Designing a minibinder for a MarR family transcriptional regulator

The target is a bacterial MarR family transcriptional regulator: MPHRFPEFDLQRFLAYRLARAAQHLSEELARRYRDRFGISIPEWRVLAHLAYSGDVSVRDIEIRTGMEKSQVSRAAARLEAAGHVAKQVNECDRRLVSLSLTPGGCDLMAELLPVALAYQAEIEQRLGGALAGFEAGLDRLIGAAEDPADDRGDNRVERREERHDPAA

The starting design is a 72-residue minibinder: MLSRRQRRRLRLAERLLELFGEIVERRRRYAEEAVRENPGSEEAEEDARRLLEKVKEQAVHFYAFLERLLSS

The predicted pose of the binder on its target:
Amino acid sequence: MPHRFPEFDLQRFLAYRLARAAQHLSEELARRYRDRFGISIPEWRVLAHLAYSGDVSVRDIEIRTGMEKSQVSRAAARLEAAGHVAKQVNECDRRLVSLSLTPGGCDLMAELLPVALAYQAEIEQRLGGALAGFEAGLDRLIGAAEDPADDRGDNRVERREERHDPAA
Amino acid sequence: MLSRRQRRRLRLAERLLELFGEIVERRRRYAEEAVRENPGSEEAEEDARRLLEKVKEQAVHFYAFLERLLSS
């Protein structure tokens, strides 16, 4: 046999394992939302972020969720058409679009949130005593990737982190 | 007299409070379990503390959402 890489196994590669775990969990939640509410995961993530953070820009959602701009824009457009989200052009920079939950969006989010919380409880039960260590591990992996430089790149607006005091 | 919309929102808020309370209790239980299963481990104690700190952050945002739900 020619040379092989006996030490490498894609099924043991951590980044691959994380991607598979995330896909599995996302598919389980997607089925619950699709079957009961007709809501896609991108739409859920937009709604959840608006509920969590209040009025934010599309760029803020991209940064916080890791979704591509086109995914955020399409999800927001569907939610706006359904009356759950409102869009407003930022007066300081017309390239920025702010999003907010409408009263109907709040009603929908209040119906969706119990499903997400119940699913979170199922995940936590699967992890059991490993939950704390798992969360800490995720924090290290995500925090290292998202730890802002003192300058935070091109995040510039007051709702954006550039207008706030930088970390230490 | 409460409107139909107001009654629905109150029921949803009550359900959300119950579910959030279950999350807090479950996380407390799992944090205690992690420390108990690793006696003397400073890492286990730190991981447990961080898990419970996240509950504080979640509570702030959770109650802000409830206020929005009930105020509109």

All structures and binding outcomes here are computed predictions, not measurements.

1. We begin with F65→N in the binder's second helix, which is expected to make little difference. The phenylalanine rests against target A51, M109, A110 and L113, whereas the small, polar asparagine meets target P114 and L117. The binder sits differently on the target in this variant, so we cannot conclude that the original patch accepts a polar residue. The starting design remains the current lead.

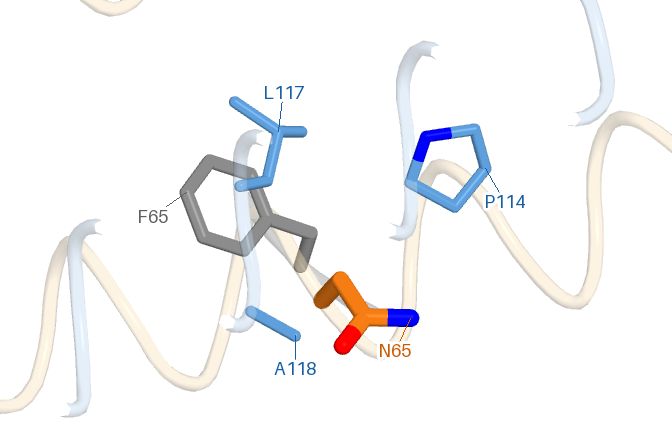
F65→N with the old binder laid onto the new pose, showing the old side chain in gray, the new one in orange, and target P114, L117 and A118 in blue. In every panel, a dashed line is a polar contact in that particular model; only those that persist from model to model count as bonds in the text.

2. R5→E, in the first helix, is expected to hurt. The arginine only grazes target P103 and D107, but glutamate puts a negative charge beside that aspartate, so repulsion is a likely cause. Binder R9 also loses its hydrogen bond to the backbone of target P103, and binder D47 loses contact with target A136. We keep the arginine.

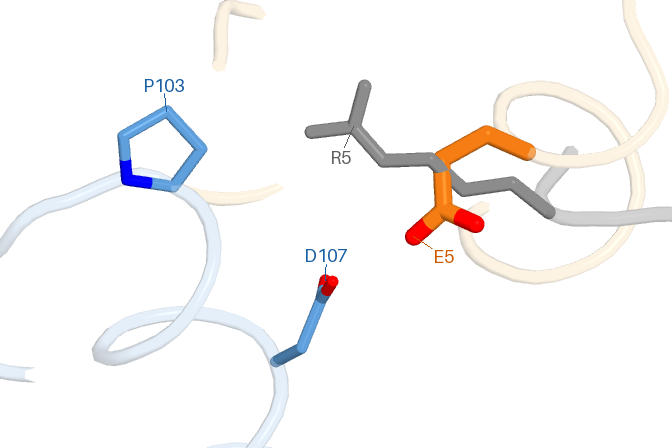
R5→E, shown with target P103 and D107.

3. With F65→W, predicted binding suffers badly. Tryptophan touches the same target residues as phenylalanine, namely A51, M109, A110 and L113, so the contacts alone do not explain the drop. Perhaps the larger ring system fits this nonpolar patch less comfortably.

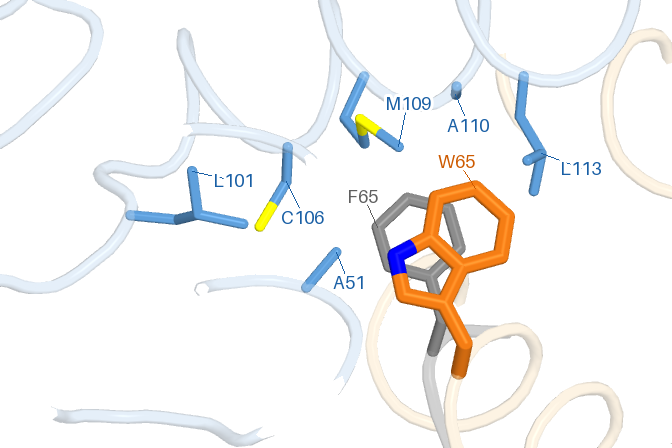
F65→W among target A51, L101, C106, M109, A110 and L113.

4. Next is A34→N in the first helix, and it is expected to hurt. Alanine lies just within reach of target G129 and A132, while asparagine presses against A132. Closer contact need not be useful: a polar amide may give up water here without finding a hydrogen-bond partner.

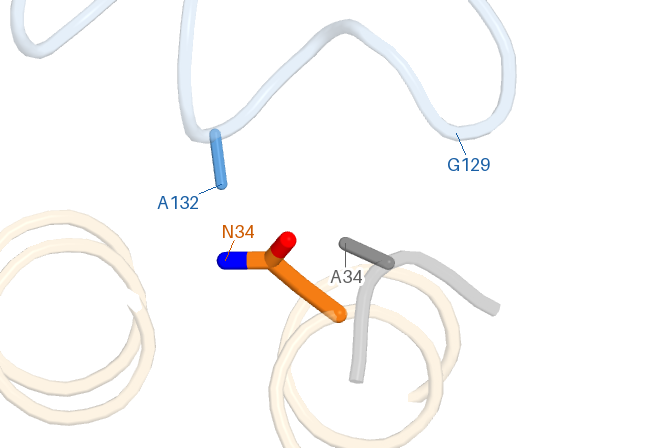
A34→N beside target G129 and A132.

5. The substitution L12→V leaves expected binding about where it was. Leucine, on the first helix, lies against target A110 and E111, and the shorter valine keeps only A110. This suggests that a smaller nonpolar side chain is enough, but with no gain the current lead keeps leucine.

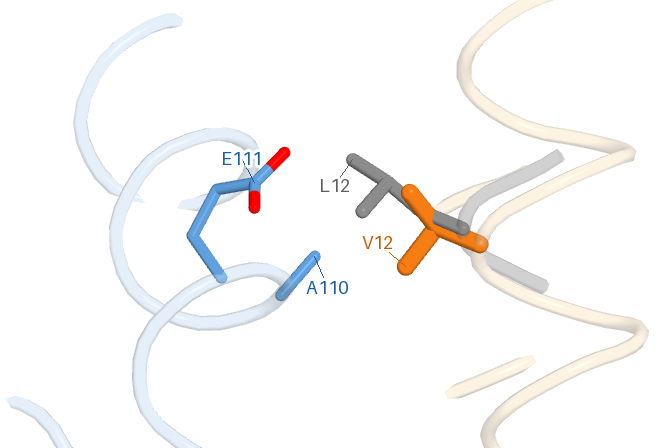
L12→V with target A110 and E111.

6. R27→K is expected to hurt a great deal. This first-helix arginine lies along target E124 and forms salt bridges with E124 and E135. The lysine variant cannot be placed reliably on the target, so we have no new contacts to read. Since the charge is preserved, the likely difference is arginine's longer reach and broad guanidinium group, which can span neighboring carboxylates.

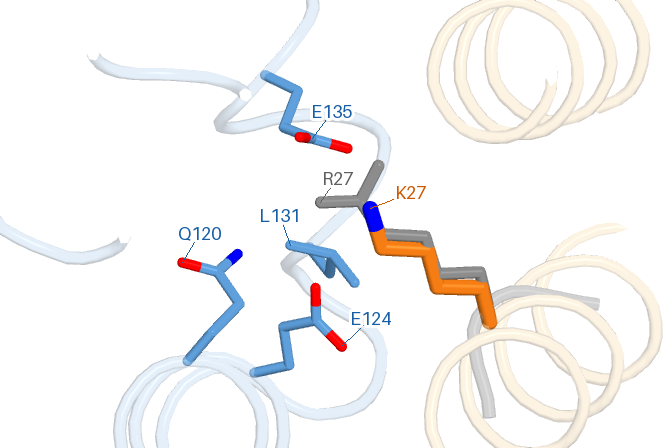
R27→K, shown with target Q120, E124, L131 and E135.

7. Further along that helix, E33→T weakens predicted binding. Glutamate touches target G129, whereas threonine makes no lasting contact, and the salt bridge from binder E43 to target R140 disappears too. Threonine may be too short, and its branched shape is generally less suited to a helix.

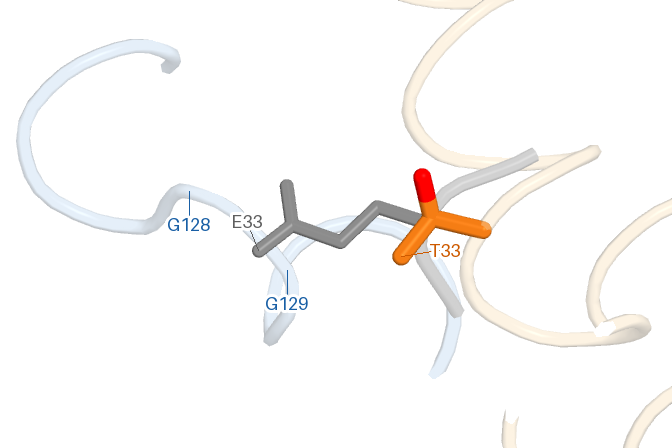
E33→T near target G128 and G129.

8. Now take F65→I, which is expected to hurt severely. No dependable binding arrangement emerges to compare with phenylalanine's seat on target A51, M109, A110 and L113. Isoleucine and tryptophan are both hydrophobic and both fare poorly, so shape probably matters on this patch. Asparagine holds level, but in a different pose.

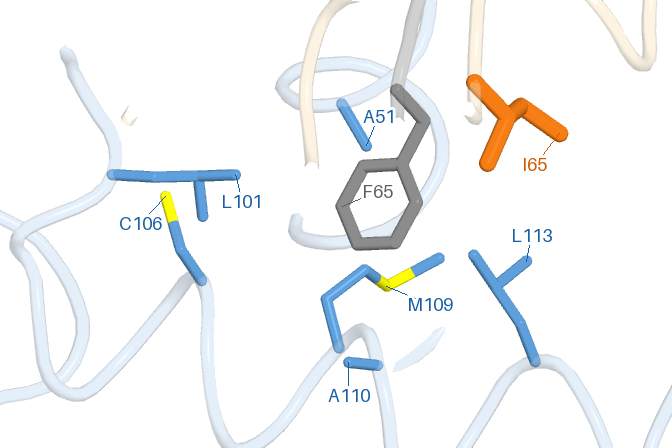
F65→I, shown with target A51, L101, C106, M109, A110 and L113.

9. H61→F, on the second helix, is expected neither to help nor to hurt. Histidine leans on target Y52 and hydrogen-bonds to its backbone. Phenylalanine cannot make that bond, but it touches target A51 and L113 as well as Y52. Wider nonpolar contact may repay the lost bond, and the starting design is still the current lead.

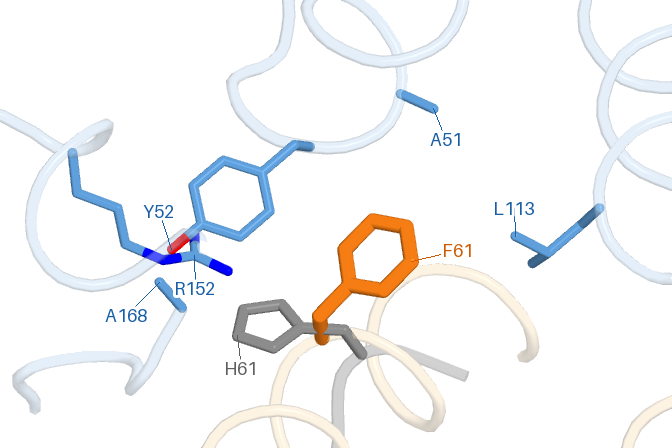
H61→F with target A51, Y52, L113, R152 and A168.

10. I23→Q, in the first helix, is expected to help a great deal. Isoleucine sits against target L117, while glutamine only brushes L117, Q120 and E124. Elsewhere, binder R68 gains contact with target C106. An amide may suit this partly polar stretch better than a hydrocarbon does, though such light contacts do not fully explain so large a gain. This variant becomes the current lead, and we carry Q23 forward.

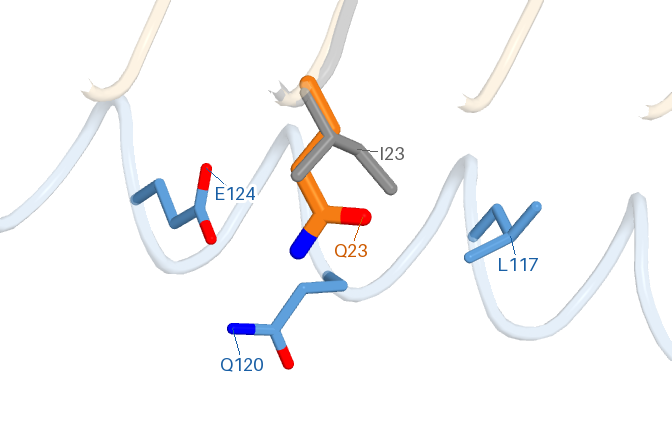
I23→Q beside target L117, Q120 and E124.

11. For L51→Y, the prediction is a large loss. Leucine, on the second helix, nestles against target L131, A132 and E135, and tyrosine loses A132. Binder Y30 trades target Q125 for L131, while binder E33 and D47 lose target G129 and A132, respectively. The bulky ring seems to disturb the fit of this whole region, so leucine stays.

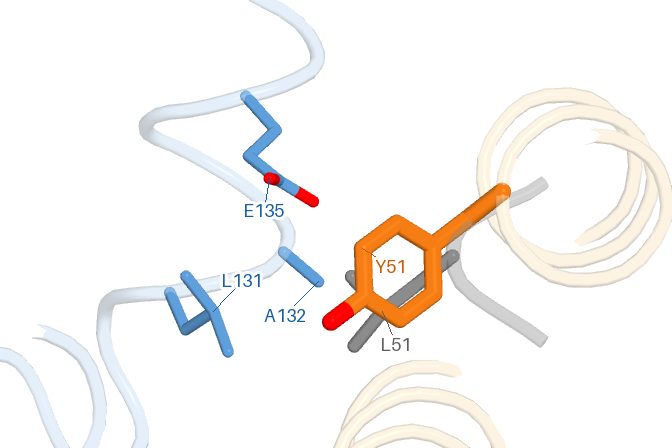
L51→Y among target L131, A132 and E135.

12. R50→A, also on the second helix, has little expected effect. Neither side chain holds a consistent contact with the target, which probably explains the tolerance. Binder R8 picks up target E111, and binder H61 loses its hydrogen bond to target Y52. The substitution is not kept.

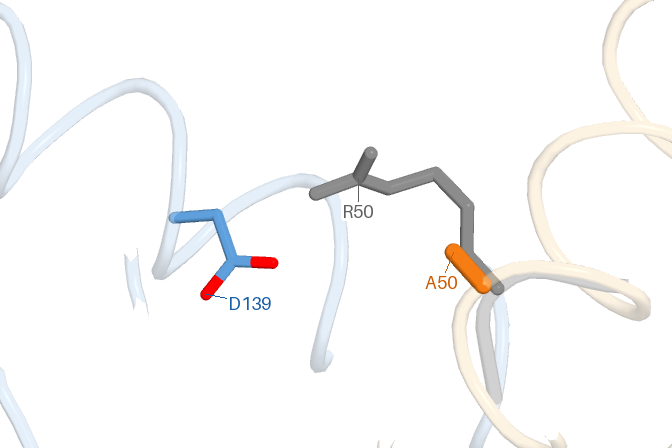
R50→A, shown with target D139.

13. Back on the first helix, R26→L is expected to hurt. In the current lead, arginine touches target A121 and E124 and forms a salt bridge with E124. Leucine keeps those neighbors and adds target Q125, but it cannot pair with a charge, which is a plausible reason for the loss. Farther away, binder S72 gains target P103, binder H61 loses its hydrogen bond to target Y52, and binder R68 leaves target C106.

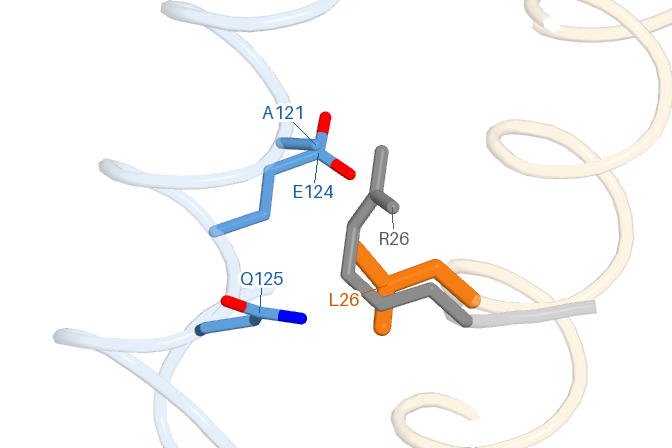
R26→L with target A121, E124 and Q125.

14. The charge reversal E33→R comes out about even in predicted binding. Arginine touches target G129 just as glutamate does. Taken with the threonine variant, this suggests that a long, helix-friendly side chain matters more here than the sign of its charge. The current lead keeps glutamate.

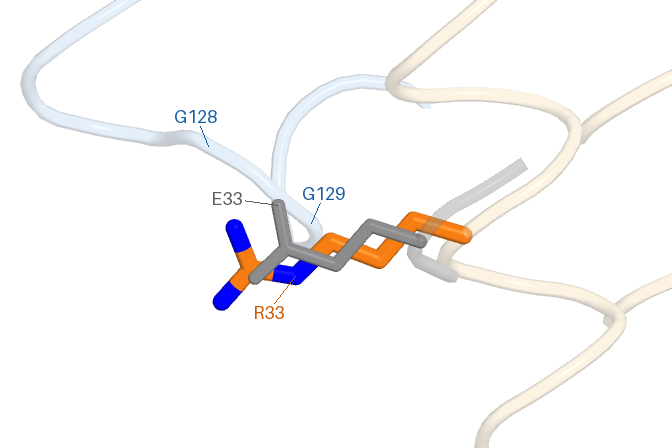
E33→R near target G128 and G129.

15. K54→R is expected to change little. On the second helix, either residue forms salt bridges with target E135 and D139, and arginine also lies against E135. Lysine apparently supplies what this acidic pair needs, and it stays. Compare binder position 27, where these same amino acids are not interchangeable.

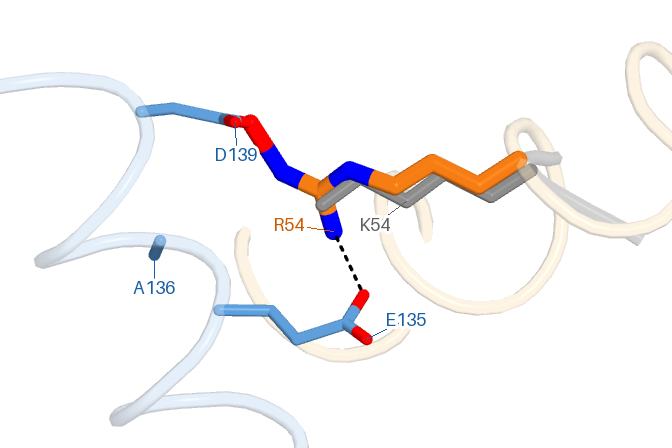
K54→R beside target E135, A136 and D139.

16. L17→E, in the first helix, is expected to help. Neither residue makes sustained contact with the target. Elsewhere, binder F65 gains target C106, and binder R9 loses its hydrogen bond to the backbone of target P103. These shifts offer no clear explanation, and the benefit may be indirect, perhaps through how the binder's helices settle. This variant becomes the current lead.

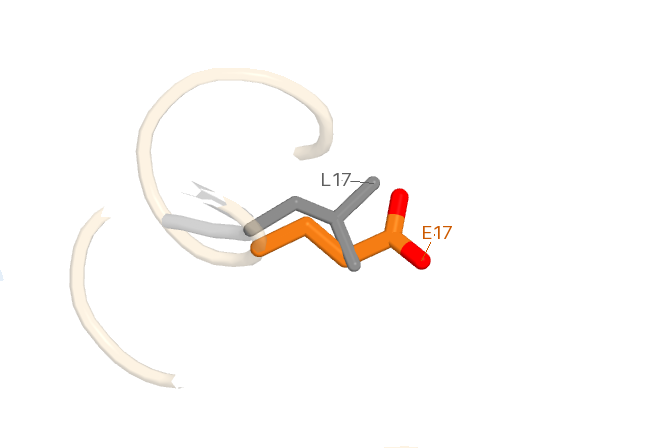
L17→E, with no target residue close enough to be drawn.

The best design overall carries I23→Q and L17→E, and its predicted binding is far better than that of the start: MLSRRQRRRLRLAERLEELFGEQVERRRRYAEEAVRENPGSEEAEEDARRLLEKVKEQAVHFYAFLERLLSS

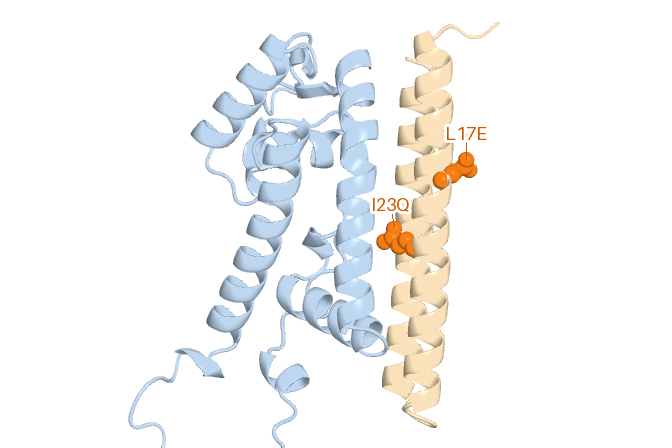
The final complex, with the target in pale blue, the binder in pale orange, and the side chains from I23→Q and L17→E as orange spheres.

So what does this target want from a binder? In the confidently modelled final interface, two helices cover a nonpolar surface and pair with the charges around it. Binder L12, L16, L19, F65 and L69 together cover target A51, C106, M109, A110, L113, P114 and L117, while binder Y30 and L51 meet the stretch from target E124 to E135. Among the residues tried, the predictions favor phenylalanine at binder position 65 in this pose and leucine at 51. Position 12 also accepts valine, and position 61 takes histidine or phenylalanine.

The predictions also favor positive side chains facing the target's acids. That means arginine at binder positions 26 and 27 for target E124, with 27 also reaching E135, and lysine or arginine at 54 for target E135 and D139. Near the binder's N-terminus, R5 and R9 pair with target D107, and binder R8 pairs with target E111. Binder position 33 does best with a long side chain of either charge. The gains themselves come from replacing hydrophobic residues with polar ones, glutamine at 23 and glutamate at 17, which touch the target lightly or not at all.

Finally, the predictions favor avoiding a negative charge beside target D107, the loss of arginine at binder position 26 or 27, threonine at 33, added bulk at 34 or 51, and tryptophan or isoleucine at 65.